Substitutions in a minibinder against benzil reductase

The target was benzil reductase ((S)-benzoin forming) from Betaproteobacteria.

Target sequence: MSPSSPIRAIVTGHTRGLGASLAEQLLTRGVAVLGLSRSRHATLKERFPALLDEIELELSDPTRVAQWVATDALRSFVSGAQSVLLINNAGMVQPIGPIEGQNAADIATAVSLNVATPLMLASALAATSVDATDRRIMHISSGAARNAYPGWSIYCATKAALDHHARAVALDANRALRICSLAPGVIDTNMQAEIRSSGEEQFPMREKFEDLKRNGQLSTPEQCATQLLDYAFSDAFGQTPVADIREVAKQA

Starting binder sequence: DDDDDDDEIQELIEELLQAFAQEVKDSPADGDQLEAVIKIIKLAKQAALAIADDDDDDDDDDDYDESIQQIIDLFLDAMEMVQIVLNQY

Backbone model:
């Protein structure tokens, strides 16, 4: 019978691409957002000065992340909120190539950004939001977590780690906590425009790509962010700990 | 029958590669971003050709459709990685 508290969300990698679309749409919905990135977004703070907080943090540096988590910053941000959401969006694809050419320092950076930081932030969210009645964690995963490809071994491994982390956390039965490792789908960009402009004779598989679009398998960054947030706030979120937005969005 | 299927897969691979080349041409990528994109595209091409080659002892329509779907999924995953490199994703 208490009035709703505002929802508070943490978004990593919020300054460009999908992360920027997620942050903007959360802010437009009136959600307070803490953005964690190496830099600040060009315009969102000016547009939403009361709702957006930004912390410049090198997310590929696990010592810096651990030090930041040990401050009161996250606890202060989530204090008093009934609903909290963590979106682990920041990621990188390097190193790419055959295993014998993968530099050890580059591997360490990739594992730190794609795995260690999401796991540390998930733990910190759970530890600092114990009084919240609705706690949600979304890992931005990939189709590469579920399909393996030559030369992408590090990226595949790091996204699969997020999937398995979500599976394990879901078994803990934490109070009021839901988690999903979620593949966000393919962004409909220049490839789609090229297919449309080429005509049927020059791209004989055009019908298959139009079928992907009709089935919701291709999205703009803005469309993808809308689908992710609609799912993240739905009652269905976390019913499966590993999902693909293209499958769960159609069922809504 | 089999020759038509191989031609269709090769055309799919070449058209997907041309769309990736256009993505690179239209994007304001720096040298490190461009190098990463080229690596992704080259590896996607190699993996697609390997999928097409493994289909050679098969007259089953389900296996052909599965190979086509594997190549499409591969290129969709490659496009996702390119978008991460270009800061679009």

All structures and effects on binding described here were computed, not measured.

The first design put E11R/D77G/E80A into the starting binder, and computed binding went down sharply. On the binder's third helix, D77 had rested against target G143, Y149 and W152 and hydrogen bonded to Y149, while binder E80 had bonded to target S142. Binder E11 had only grazed target P204. The variant could not be placed reliably. Losing those polar contacts and putting a flexible glycine in a helix were both plausible causes.

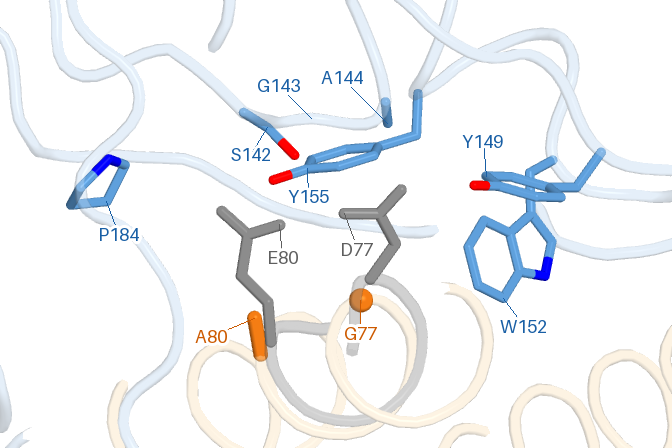
D77G and E80A near target S142, Y149 and W152, with old side chains gray, new ones orange and target residues blue. These views use one predicted model apiece and draw its polar contacts as dashes; the text goes by what most predictions agree on, which may be fewer bonds.

L76F/M79E/M81Q also scored far below the start. These third-helix positions had made nonpolar contacts: L76 with target V186 and L212, M79 with target V186 and M191, and M81 with target V93, W152 and Y155. No dependable pose emerged, so it was only an inference that extra bulk, charge or polarity suited these surfaces poorly.

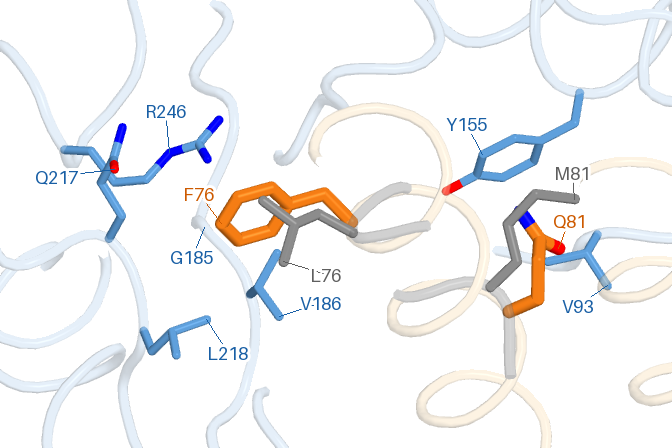
L76F and M81Q, with the variant overlaid on the earlier pose, near target V93, Y155 and V186.

Y89H left computed binding about unchanged, and the start remained the best design so far. The binder's terminal tyrosine had contacted target L18, P184 and I187 and hydrogen bonded to the G185 backbone, whereas histidine merely brushed target R16. Giving this up at no clear cost suggested that the end of the tail contributed little.

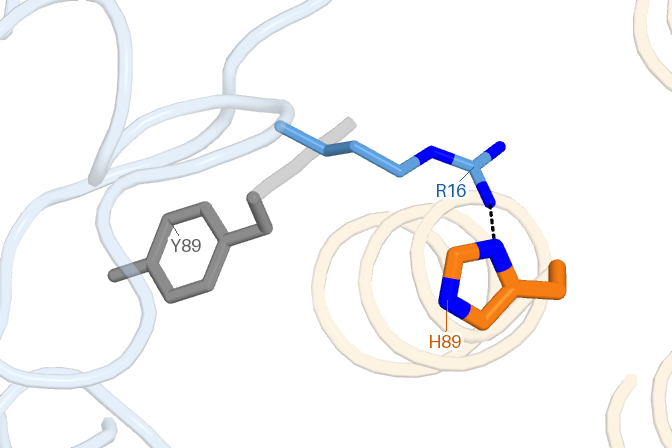
Y89H beside target R16, with the old binder overlaid on the new pose.

E15D/M79Q/E80K brought a large predicted loss. Binder E15, on the first helix, had lain against target F203 and P204, and binder M79 against target V186 and M191. E80K reversed the charge of the side chain bonded to target S142, making it a reasonable suspect, but with simultaneous changes and no trustworthy pose, the blame could not be assigned.

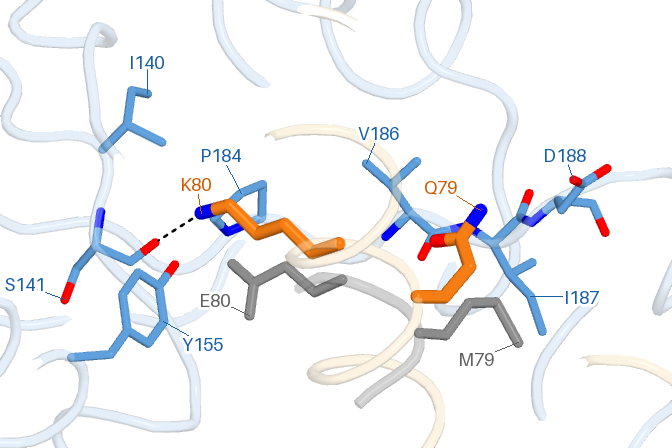
E80K and M79Q among target S141, Y155, P184 and I187.

M81V alone was predicted to bind far worse than the start. Valine touched the same target residues as methionine, V93, W152 and Y155, so the contact partners did not explain the drop. Possibly the long, flexible methionine filled the space between these side chains in a way that a short, beta-branched residue could not.

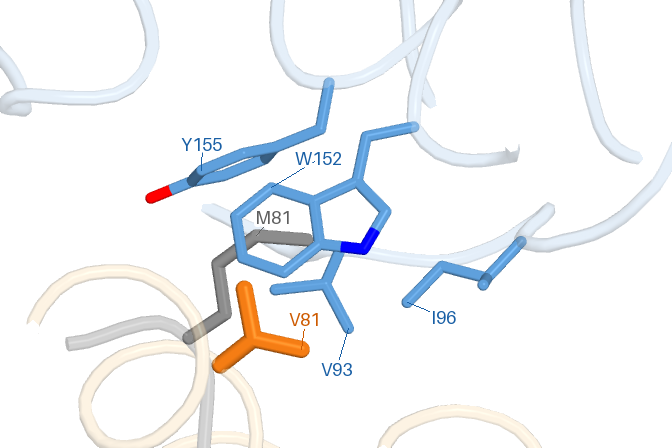
M81V with target V93, I96, W152 and Y155.

With M81I, computed binding again fell far below the start. Isoleucine also reached target V93, W152 and Y155, although binder Y89 lost contact with target L18, P184 and G185. Since isoleucine is hydrophobic and about as large as methionine, shape seemed the likelier problem: like valine, it branches right beside the backbone.

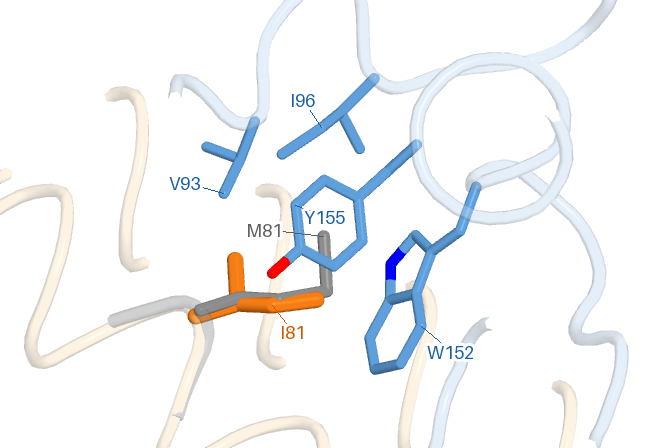
M81I with target V93, I96, W152 and Y155.

A36T, on the binder's second helix, gave a predicted gain. Alanine had scarcely reached target Q94 and I96, while threonine sat against Q94 and hydrogen bonded to it. A small hydroxyl-bearing residue apparently suited the amide on this target loop, even though binder D77 lost contact with target W152 and binder Y89 with target G185 and I187. This became the best design so far, and A36T was carried forward.

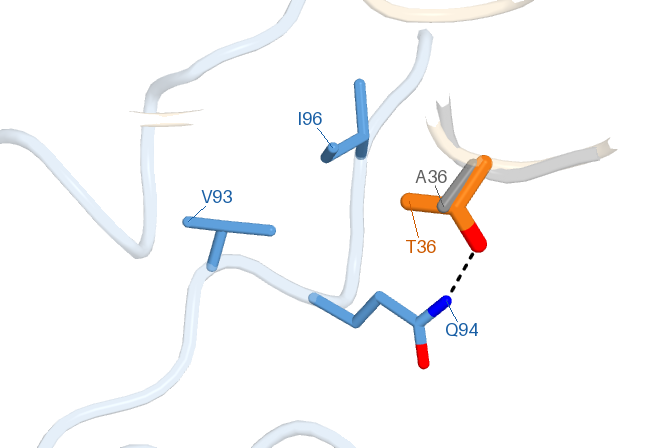
A36T beside target V93, Q94 and I96.

Adding M79Q was predicted to destabilize the complex, and it was not kept. In the A36T design, binder M79 had only lightly touched target V186 and M191. Glutamine hydrogen bonded to target T189, Q192 and the I187 backbone, so the contacts alone would have suggested a gain. The new bonds may not have repaid the cost of stripping water from the polar groups.

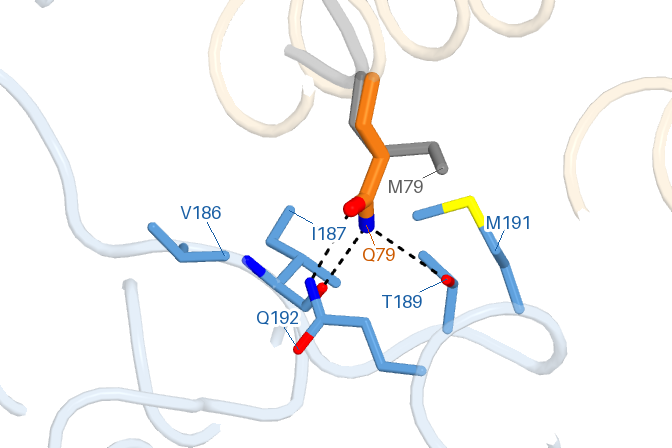
M79Q near target I187, T189, M191 and Q192.

L12F/A19L/K39F scored below the A36T design. Each new side chain kept its old partner and reached further: binder F12 added target F209 to M205, binder L19 added target I195 and F203 to M191, and binder F39 added target G97 to I96. However, binder E80 lost a hydrogen bond to target Y155. The extra bulk may have shifted how the binder sat, though no single substitution could be held responsible.

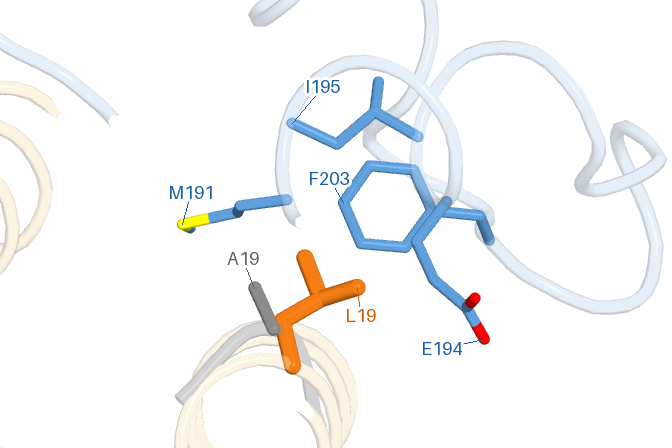
A19L among target M191, E194, I195 and F203.

For E15H/D77K/M79Y, computed binding went down steeply from the best design so far. Binder K77 still lay against target G143 and Y149, but lacked the aspartate's hydrogen bond to Y149 and brought a positive charge near target R246. That repulsion was a plausible contributor, although it was not tested alone. A new bond from binder H15 to the target Q202 backbone, and contacts from binder Y79 to target I187 and D188, did not rescue the design.

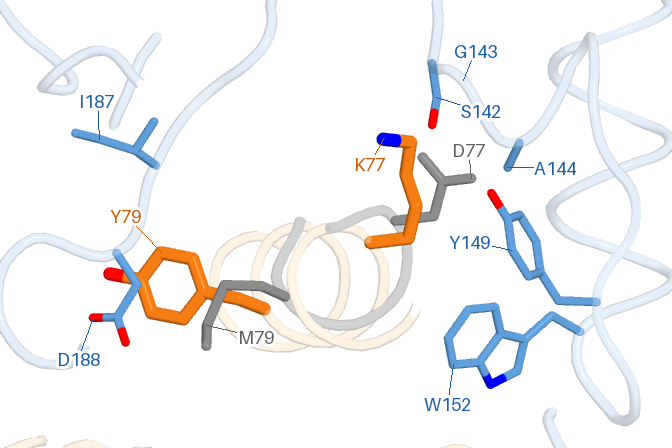
D77K and M79Y near target G143, Y149, W152, I187 and D188.

E15W/L43Y/Q83N was predicted to bind better than the A36T design. Binder position 15 exchanged target M205 for I195, a nonpolar partner suited to tryptophan's ring. Binder Y43 kept leucine's contacts with target I96 and G151, left W152, and spread onto G97 and P150. Binder position 83 stayed peripheral. Elsewhere, binder D73 gained a salt bridge with target R246, while binder D77 let go of target Y149. Broader aromatic coverage may have helped, but the credit belonged to the set, and all three substitutions were carried forward.

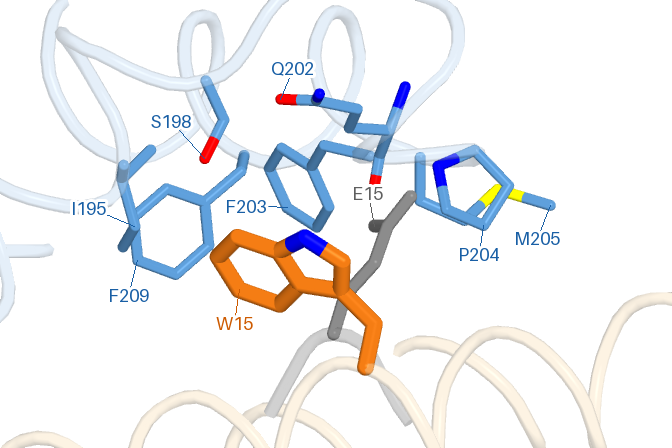
E15W near target I195, Q202, F203 and M205.

F20M made no appreciable difference to computed binding, so phenylalanine stayed. On the first helix, binder F20 had leaned on target M191, which methionine hardly reached, and binder M79 also lost contact with target I187 and D188. Close packing at position 20 seemed dispensable, at least with another nonpolar residue there.

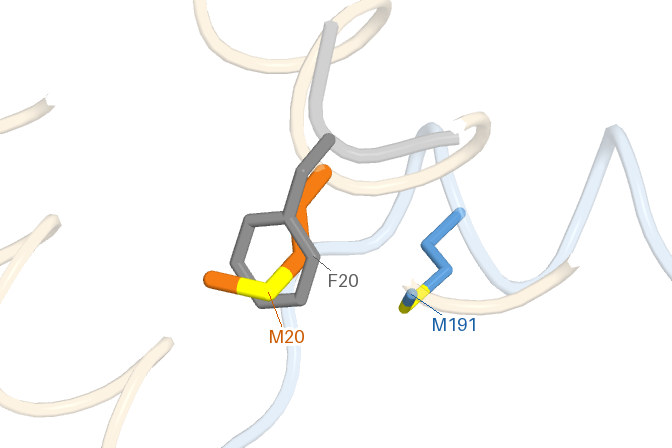
F20M beside target M191.

K39Q/M79Q/E80Q scored above the best design so far and replaced it. Binder Q39 kept lysine's contact with target I96 and added hydrogen bonds to Q94 and the I96 backbone. Binder Q80 retained the bond to target S142, traded the one to Y155 for the S141 backbone, and touched P184. An amide can donate as well as accept hydrogen bonds and is cheaper to bury than a charge, which may have suited both sites. Binder Q79 stayed against target I187 and D188 but left M191. Because M79Q alone had been a predicted loss, it may have been a passenger here or behaved differently among new neighbors.

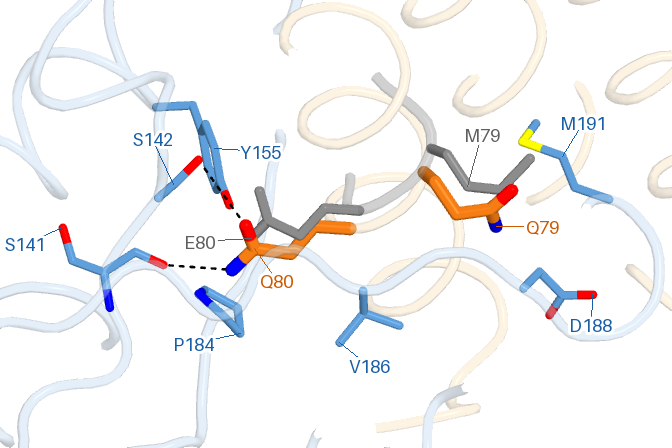
E80Q and M79Q among target S141, S142, P184 and D188.

On that background, F20R lowered computed binding. Arginine exchanged phenylalanine's contact with target M191 for a salt bridge with target D188. Meanwhile binder E23, I72 and L76 lost contact with target D188, F209 and I187, respectively. Since methionine had been tolerated, the cost of partly burying a charge, or the accompanying rearrangement, probably outweighed the new ion pair.

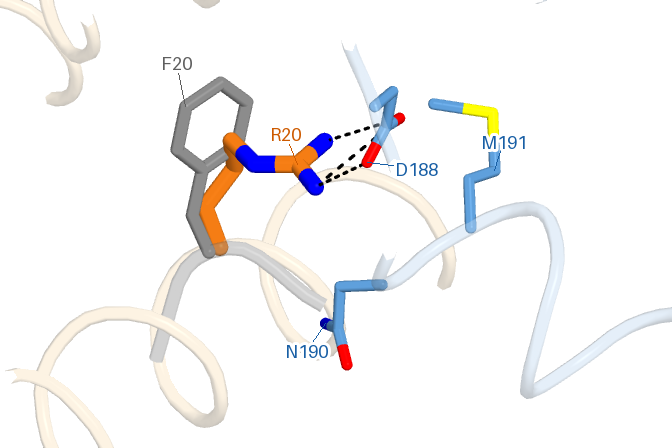
F20R near target D188, N190 and M191.

E8K scored about level with the best design so far and was not adopted. Binder E8, on the first helix, had formed a salt bridge with target K208. Lysine instead lay along target P204 and M205, and binder I68 picked up a contact with target K208. Either the salt bridge was worth little or the new packing made up for it.

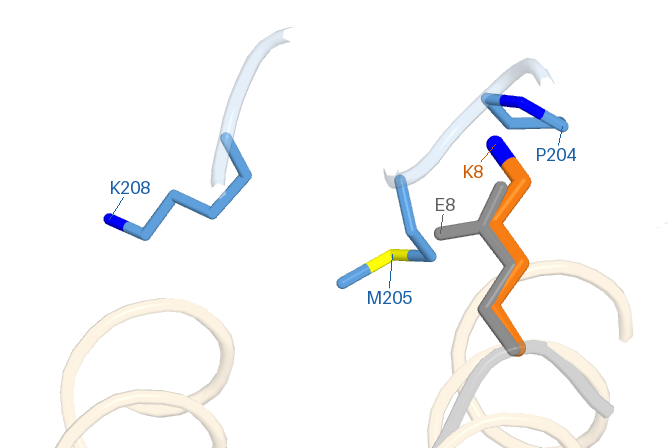
E8K near target P204, M205 and K208.

The best design overall carried E15W/A36T/K39Q/L43Y/M79Q/E80Q/Q83N and was predicted to bind far better than the start.

Final binder sequence: DDDDDDDEIQELIEWLLQAFAQEVKDSPADGDQLETVIQIIKYAKQAALAIADDDDDDDDDDDYDESIQQIIDLFLDAQQMVNIVLNQY

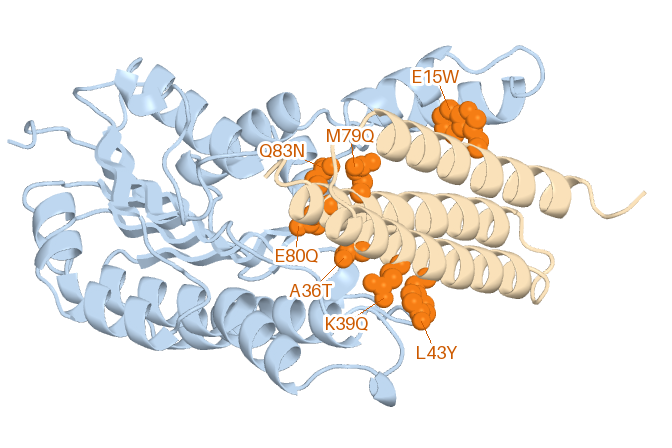
The whole final complex, with the target pale blue, the binder pale orange and side chains that differ from the start as orange spheres.

On the binder's third helix, the predictions favored an unbranched methionine at 81 against target V93, W152 and Y155, and a hydrogen-bonding residue at 80, such as glutamine, by target S141 and S142. The best design also kept binder D77 bonded to the target G143 and A144 backbone, and binder D73 paired with target R246. On the second helix, threonine at 36 facing target Q94 was the only predicted gain traced to a single substitution. Glutamine at 39 by the same loop, tyrosine at 43 across target I96 and P150, and first-helix tryptophan at 15 against target I195 were favored only within combinations. Binder position 20 fared best with a nonpolar side chain near target M191, while 8 and 89 tolerated the changes tried.

The predictions argued against beta-branched residues at binder position 81, arginine at 20 and glutamine at 79 on its own. Less certainly, since they came in groups, they disfavored lysine or very small residues at 77 and 80, and added hydrophobic bulk at 12, 19 and 39 together. An extra hydrogen bond, salt bridge or nonpolar contact did not guarantee that computed binding went up.